# An antibody against a helical face of acyl carrier protein

The binder covers a mostly helical surface of acyl carrier protein from Pseudomonadota, where hydrophobic side chains lie beside acidic residues and a short loop.

Target sequence: MNVNVQQRVFKVFSEVLNRKETEIQPELSLRDDLQLDSLQQMTLFIALEDEFEHSLPPEEVTGLVTVKDIVSFIDRKLQETASA

Starting antibody Fv: VH: EVQLLESGGGLVQPGGSLRLSCAASGFISGPLLMMWVRQAPGKGLEWVSGIVVIFDSAVYADSVKGRFTISRDNSKNTLYLQMNSLRAEDTAVYYCAYLLRSFGGIEIYSIWGQGTMVTVSS VL: DIQMTQSPSTLSASVGDRVTITCRASQSVLRFLAWYQQKPGKAPKLLIYKASILASGVPSRFSGSGSGTEFTLTISSLQPDDFATYYCQQLFNSITFGQGTKVEIK

Predicted starting complex, target first:
């Protein structure tokens, strides 16, 4: 898992959810552990798009369950854009 | 250009029901939120309900929970609002609105219909 | 729900005036705040999103600023087309609108 991408994702989670960065860990489930509702999750994805300046299309993110899943997805998207 | 057209408004007695429809003309790319916003005569805007597209999940304002149901038919590009147990305070113009992401970018914009009037009166 | 309070409720101004409208949130909405313009009998039109980004086609005399709980919409030089009602809207946690600010001709 890319540590730079992970640290930036944790910062966004911390800011949007008003939680300490130390409370954000890769294993946490968005729904069950962080208890995010659908609007909060939508807001979080918009904030991630701002941070990474990259589109996160809804149809591609619908299966992401954990913070780790989000980090891995974003890392993949950034590498796809860099290789183009 | 995509246009939204609401229909299904009208006059109904308290306790009655109406079903609103919002048809989209043309291609819709990147929808984030599909919603209903109402405006009582001479009053401000009030959000009613929405579908968060990524999760296909409905959300409601407290004032309408348990009485209104939002739904959609993706094959028809149509958003619906089923309104039950209507009250006088539900009298308003009901707007359909979509929050969209620009094609290929991260810009966000919205499109709105012209509204349909719902009057709840004895 | 997060309450959004606009001030003033009504503002009288002349063409060419600098107009400032404020919006306060009951708790932080970060930068997830939009401004809409609405003319009588018409649907609202998005002016500003993410507190400060102009929507496509919006004249540069409109600007937005703020974050957290306090936001402003500024019209640098009021034009005849700008007499309308303006609403702030938060999209941080649920969705709520301010009560509106009507900008009238003096």
């Amino acid at each position: 898992m890319n540590v730079n991408v992970q640290q930036r994702v944790f910062k966004v989670f911390s800011e949007v959810l008003n939680r300490k960065e130390t409370e954000i860990q890769p294993e946490l489930s968005l729904r069950d552990d962080l208890q995010l509702d659908s609007l909060q999750q939508m807001t979080l994805f918009i904030a991630l798009e701002d941070e990474f300046e990259h589109s996160l299309p809804p149809e591609e993110v619908t299966g992401l369950v954990t913070v780790k899943d989000i980090v891995s997805f974003i890392d993949r998207k950034l590498q796809e854009t860099a290789s183009a | 250009e995509v246009q939204l057209l609401e229909s299904g408004g009208g006059l109904v007695q308290p306790g009655g029901s109406l079903r609103l429809s919002c048809a989209a003309s043309g291609f819709i790319s990147g929808p984030l939120l599909m919603m209903w916003v109402r405006q009582a005569p001479g009053k401000g805007l009030e959000w009613v309900s929405g579908i968060v597209v990524i999760f296909d999940s409905a959300v409601y304002a407290d004032s309408v929970k348990g009485r209104f149901t939002i739904s959609r038919d993706n094959s028809k590009n149509t958003l619906y609002l089923q309104m039950n147990s209507l009250r006088a305070e539900d009298t308003a113009v009901y707007y359909c609105a979509y929050l969209l992401r620009s094609f290929g970018g991260i810009e966000i914009y919205s499109i709105w219909g012209q509204g349909t009037m719902v009057t709840v009166s004895s | 729900d997060i309450q959004m309070t606009q001030s003033p409720s009504t503002l009288s101004a002349s063409v060419g005036d600098r107009v400032t409208i404020t919006c306060r949130a009951s708790q932080s909405v970060l930068r997830f705040l939009a401004w809409y313009q609405q003319k009588p009998g018409k649907a609202p039109k998005l002016l500003i999103y993410k507190a400060s980004i102009l929507a496509s086609g919006v004249p540069s005399r409109f600007s937005g600023s703020g974050s957290g709980t306090e936001f402003t919409l500024t019209i640098s030089s009021l034009q005849p087309d700008d007499f309308a009602t303006y609403y702030c809207q938060q999209l941080f946690n649920s969705i709520t609108f301010g009560q509106g600010t009507k900008v009238e001709i003096k």

Every structure and binding outcome described here is computed, and none is measured.

Binder residues carry H: for the heavy chain or L: for the light chain, and target residues have no prefix. Numbering runs sequentially along each chain and follows no antibody scheme. Each variant is made from, and compared with, the best design so far, called the template.

In the starting model, CDR-H2 reaches from S38 and M42 across to P58 and V61, while CDR-H3 meets I46, E49 and the loop residues H54 and S55. The light chain covers V16 and part of the helix between M42 and D50.

## The heavy-chain loops and neighbouring CDR-L3

With H:F103->Y, predicted binding is unchanged. This CDR-H3 residue makes no lasting contact with the target as either phenylalanine or tyrosine, so the added hydroxyl appears to have no partner. The starting design remains the template.

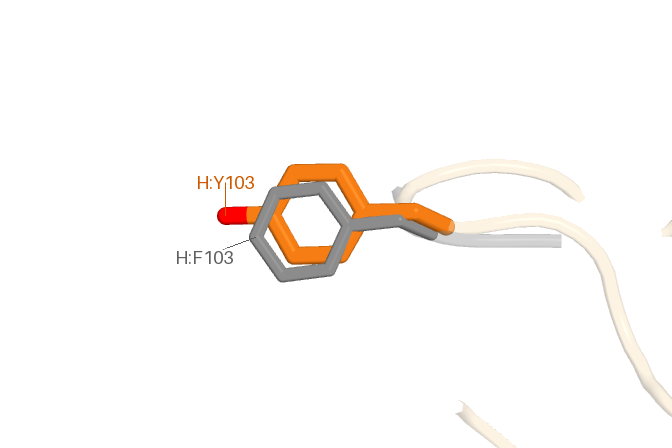
H:F103->Y is shown with the old side chain in gray and the new in orange; target residues, blue in close-ups, are too distant to appear here. Each close-up shows one of several predicted models, with close polar atoms joined by dashes; a bond that most other predictions lack is treated as absent in the text.

H:I54->V, in CDR-H2, also leaves predicted affinity about where it was. Isoleucine rests against F45, P58 and V61, whereas the shorter valine lies against P58 and T62. H:I106 meanwhile picks up E49. The gains may offset the losses, and the mutation is not kept.

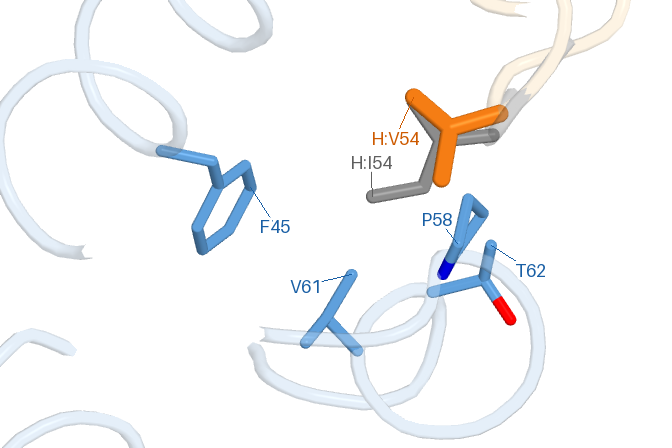
H:I54->V is shown beside target residues F45, P58, V61 and T62.

The predicted effect of H:I106->L is neutral. Moving the branch point of this CDR-H3 side chain trades packing with H54 and S55 for packing with E49 and E53, and L:I95 gains contact with L39. Leucine seems to shift the covered area more than enlarge it. The template stays as it is.

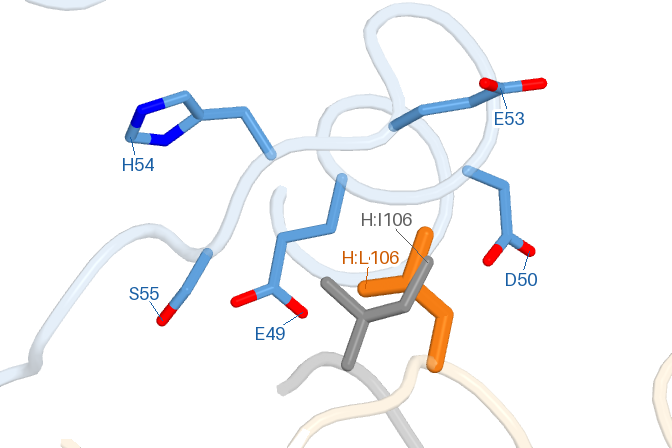
H:I106->L appears with target residues E49, D50, E53, H54 and S55.

The variant H:R101->K/H:F103->Y/L:L91->I is predicted to bind more tightly. In CDR-H3, H:K101 preserves the salt bridge that arginine made with E49, and also packs against that residue and donates a hydrogen bond to the L56 backbone. H:Y103 still has no stable contact. In CDR-L3, L:I91 exchanges leucine's packing against M42 for a backbone hydrogen bond to T43.

Nearby, the H:G105 backbone bonds to S55 and H:I106 reaches E49, while H:I108 loses I46. The lysine's added contacts are a plausible source of the gain, but the mutations arrive together and none can take sole credit. All three are carried into the new template.

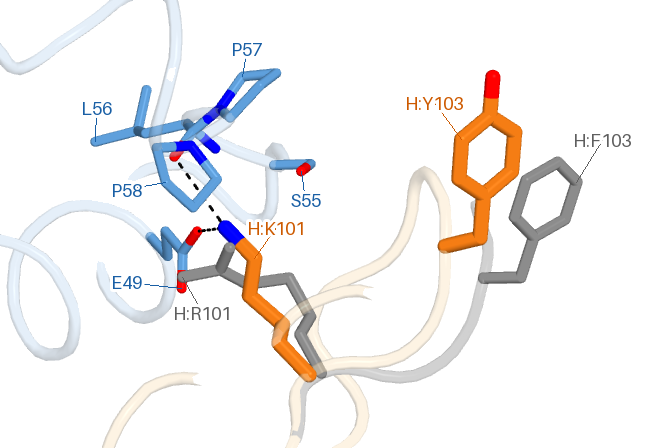
H:R101->K and H:F103->Y are drawn with target residues E49, S55, L56, P57 and P58.

## Around the helix from S38 to T43

H:S57->T makes no appreciable difference to predicted binding. The CDR-H2 serine forms a hydrogen bond with S38, whereas threonine only grazes it. That bond probably contributes little, as is common where water can supply an alternative partner. Serine is retained.

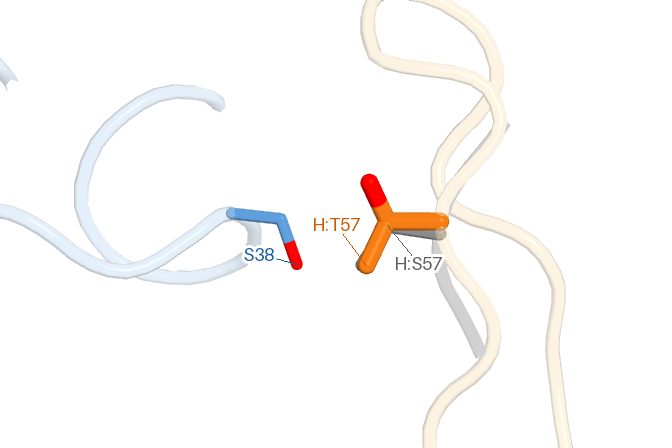
H:S57->T is shown next to target residue S38.

H:F55->Y/H:G105->A/L:S94->L performs on a par with the template in silico. In CDR-H2, tyrosine keeps the ring's packing against S38 and Q41 and adds a hydrogen bond to Q41. H:A105 preserves glycine's backbone bond to S55, and position L:94 of CDR-L3 only brushes L39 with either side chain. An extra hydrogen bond thus need not improve a design, and none of these mutations is kept.

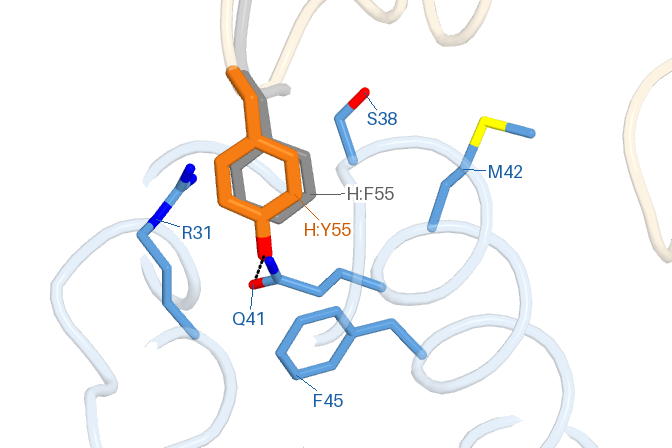
H:F55->Y is shown among target residues R31, S38, Q41, M42 and F45.

Predicted affinity holds steady with L:F92->H. The CDR-L3 phenylalanine lies against V16 and T43, while the more polar histidine retains only V16. The backbone bond from L:I91 to T43 also disappears, suggesting that these particular T43 contacts are dispensable. The template keeps phenylalanine.

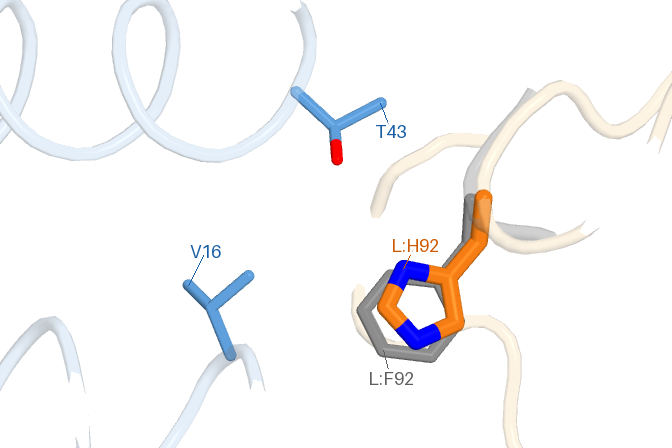
L:F92->H appears beside target residues V16 and T43.

For H:L33->K/H:V52->I/H:G104->R, predicted binding is reduced. In CDR-H1, lysine presses against M42, which leucine scarcely reached. In CDR-H2, isoleucine keeps valine's contacts with S38 and M42 but loses L39. In CDR-H3, H:R104 makes a backbone hydrogen bond to S55, which glycine only skimmed, while H:G105 loses its own bond to S55. Packing also disappears between H:I106 and S55, and between L:L30 and V16.

A charge beside hydrophobic M42 may be costly, as may the lost packing, but the effects cannot be separated. The variant is set aside.

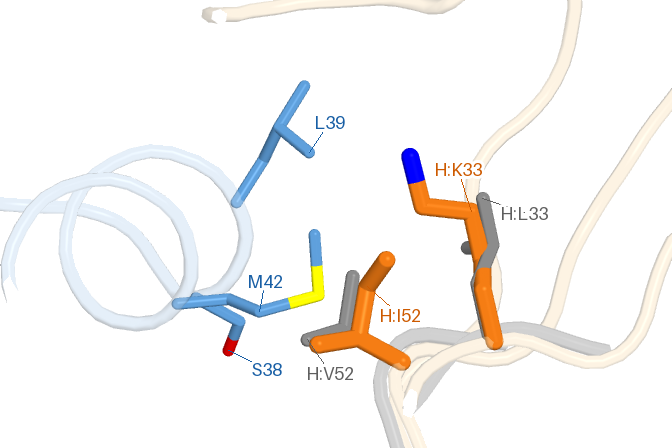
H:V52->I and H:L33->K are drawn with target residues S38, L39 and M42.

## The target loop and its flanks

H:I54->V, now tested on the template containing H:K101, again leaves predicted binding unchanged. Here isoleucine touches P58, V61 and T62. Valine gives up T62, and H:K101 gains a hydrogen bond to S55. Either branched hydrophobic residue appears adequate for this patch, and isoleucine stays.

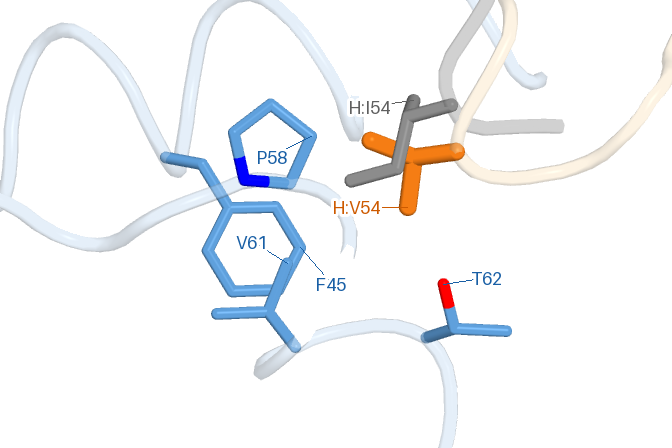
H:I54->V is shown against target residues F45, P58, V61 and T62.

On this same template, H:I106->L increases predicted affinity. Isoleucine packs against E49 and S55, and leucine keeps both while extending to E53 and H54. Even charged and polar residues offer carbon surfaces on which an aliphatic side chain can rest.

In the starting design, this mutation only exchanged one set of contacts for another. Here it widens the covered area, perhaps because the intervening mutations alter how CDR-H3 sits. A neutral result in one background therefore does not settle a position. H:L106 joins the template.

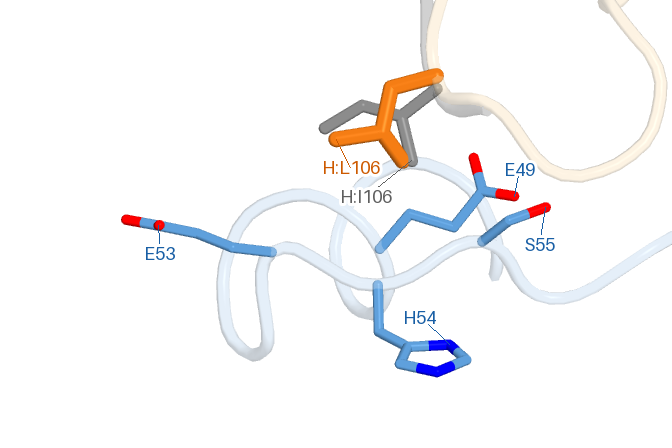
H:I106->L is drawn with target residues E49, E53, H54 and S55.

## I46 and its surroundings

H:I108->F outperforms the template in silico. The CDR-H3 isoleucine has no persistent target contact in this background, whereas phenylalanine packs against I46. The larger ring probably spans a gap and shields hydrophobic surface from water. The gain comes even though L:F32 loses its packing with A47 and L:F92 its packing with T43. H:F108 is carried forward.

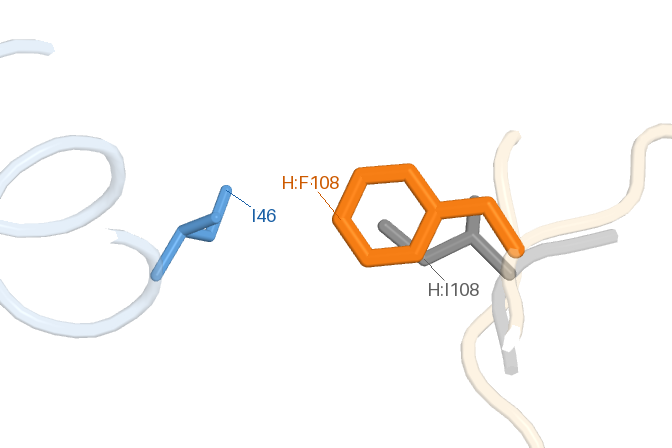
H:I108->F is shown beside target residue I46.

With H:F108->S, predicted affinity decreases sharply. The small, polar serine loses the ring's contact with I46 and finds no replacement. The light-chain packing with A47 and T43 returns, and H:K101 bonds to the L56 backbone, but these do not compensate. Together with the preceding variant, this suggests that the position needs a hydrophobic side chain large enough to reach I46. Phenylalanine remains.

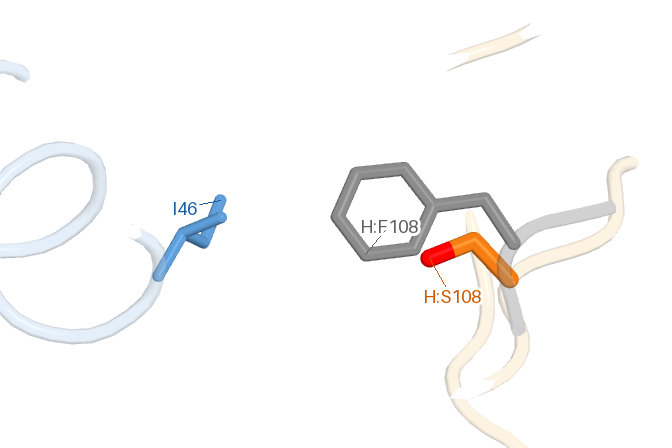
H:F108->S appears with target residue I46.

L:K50->R, in CDR-L2, is predicted to bind more weakly. Lysine both packs against D50 and forms a salt bridge with it. Arginine preserves the bridge but packs against I46 instead, and L:F32 regains A47. The contacts do not clearly explain the decline, though the broad, charged guanidinium group may fit poorly beside I46. The template retains lysine.

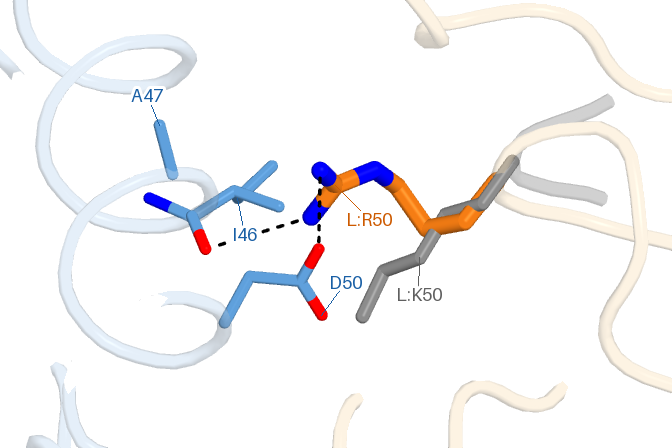
L:K50->R is shown with target residues I46, A47 and D50.

Predicted binding is unchanged for H:Y103->F/L:I53->N/L:I91->L. Position H:103 loses a glancing contact with E59, and position L:53 in CDR-L2 has no stable contact before or after. L:L91 settles against M42, where isoleucine only brushed L39, M42 and T43. L:F32 regains A47, and L:F92 recovers both packing and a backbone hydrogen bond with T43.

The variant is not adopted, but it undoes both mutations that accompanied H:R101->K at no evident cost. This points to the lysine as the source of that earlier gain, although the different background and the added L:N53 prevent a clean test.

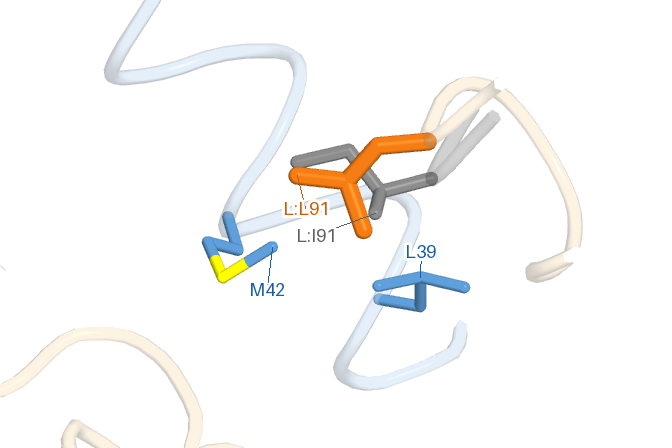
L:I91->L is drawn beside target residues L39 and M42.

## CDR-H3 at E49

H:L106->M has a neutral predicted effect. In the current template leucine lies against E49 and E53, and methionine keeps these and adds H54. Its flexible chain seems to fill the same role, with the added contact perhaps offset by the cost of holding it still. Leucine stays.

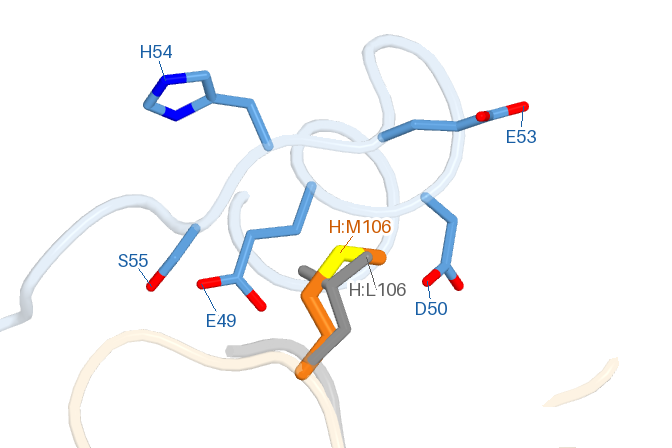
H:L106->M appears among target residues E49, D50, E53, H54 and S55.

The predicted effect of H:K101->I is negative. Lysine packs against E49, forms a salt bridge with it and donates a hydrogen bond to S55. Isoleucine, shorter and uncharged, hardly reaches E49. L:F32 regains A47, and L:I91 and L:F92 gain backbone bonds to T43, but these apparently cannot replace the lysine's interactions. The mutation is dropped.

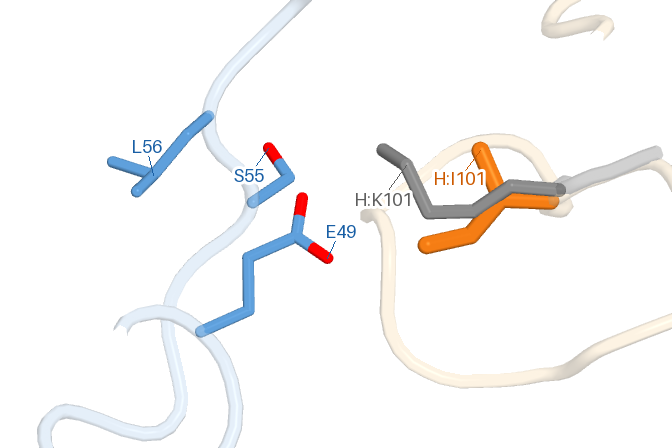
H:K101->I is shown with target residues E49, S55 and L56.

## The interface as a whole

The best design carries H:R101->K/H:F103->Y/H:I106->L/H:I108->F/L:L91->I. Its predicted binding is greatly improved over the start, and its interface is modelled with confidence.

Final sequence: VH: EVQLLESGGGLVQPGGSLRLSCAASGFISGPLLMMWVRQAPGKGLEWVSGIVVIFDSAVYADSVKGRFTISRDNSKNTLYLQMNSLRAEDTAVYYCAYLLKSYGGLEFYSIWGQGTMVTVSS VL: DIQMTQSPSTLSASVGDRVTITCRASQSVLRFLAWYQQKPGKAPKLLIYKASILASGVPSRFSGSGSGTEFTLTISSLQPDDFATYYCQQIFNSITFGQGTKVEIK

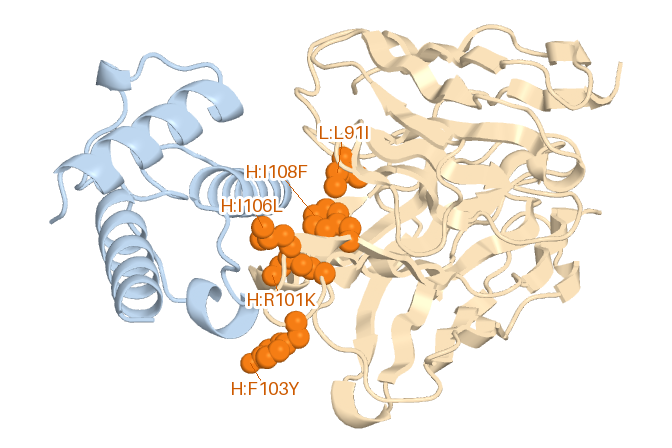
The whole final complex is shown with the target in pale blue, the binder in pale orange and the side chains that differ from the start as orange spheres.

The predictions favor a binder that covers the hydrophobic face of the helix around I46 and pairs positive charges with the acids beside it. The clearest preferences are a large hydrophobic ring at H:108 against I46, lysine at H:101 for E49 and the adjoining loop, and lysine at L:50 for D50. In the improved background, H:106 is best served by leucine or methionine lying along E49 and E53.

Largely hydrophobic side chains complete the modelled interface, though not all are tested individually. H:L33 and H:V52 cover M42, H:F55 meets Q41 and F45, and H:I54 rests on P58, V61 and T62. In the light chain, L:F32 covers T43 and I46, while L:L30 and L:F92 meet V16. The substitutions tried at H:54, H:57, H:103 and L:92 are tolerated without predicted benefit.

The predictions argue most strongly against a small polar residue at H:108. They also disfavor an uncharged, branched residue at H:101, arginine at L:50 despite its matching charge, and the combination H:L33->K/H:V52->I/H:G104->R. Extra hydrogen bonds to Q41 or T43 bring no evident predicted gain, so packing on I46 and charge pairing with E49 and D50 take priority.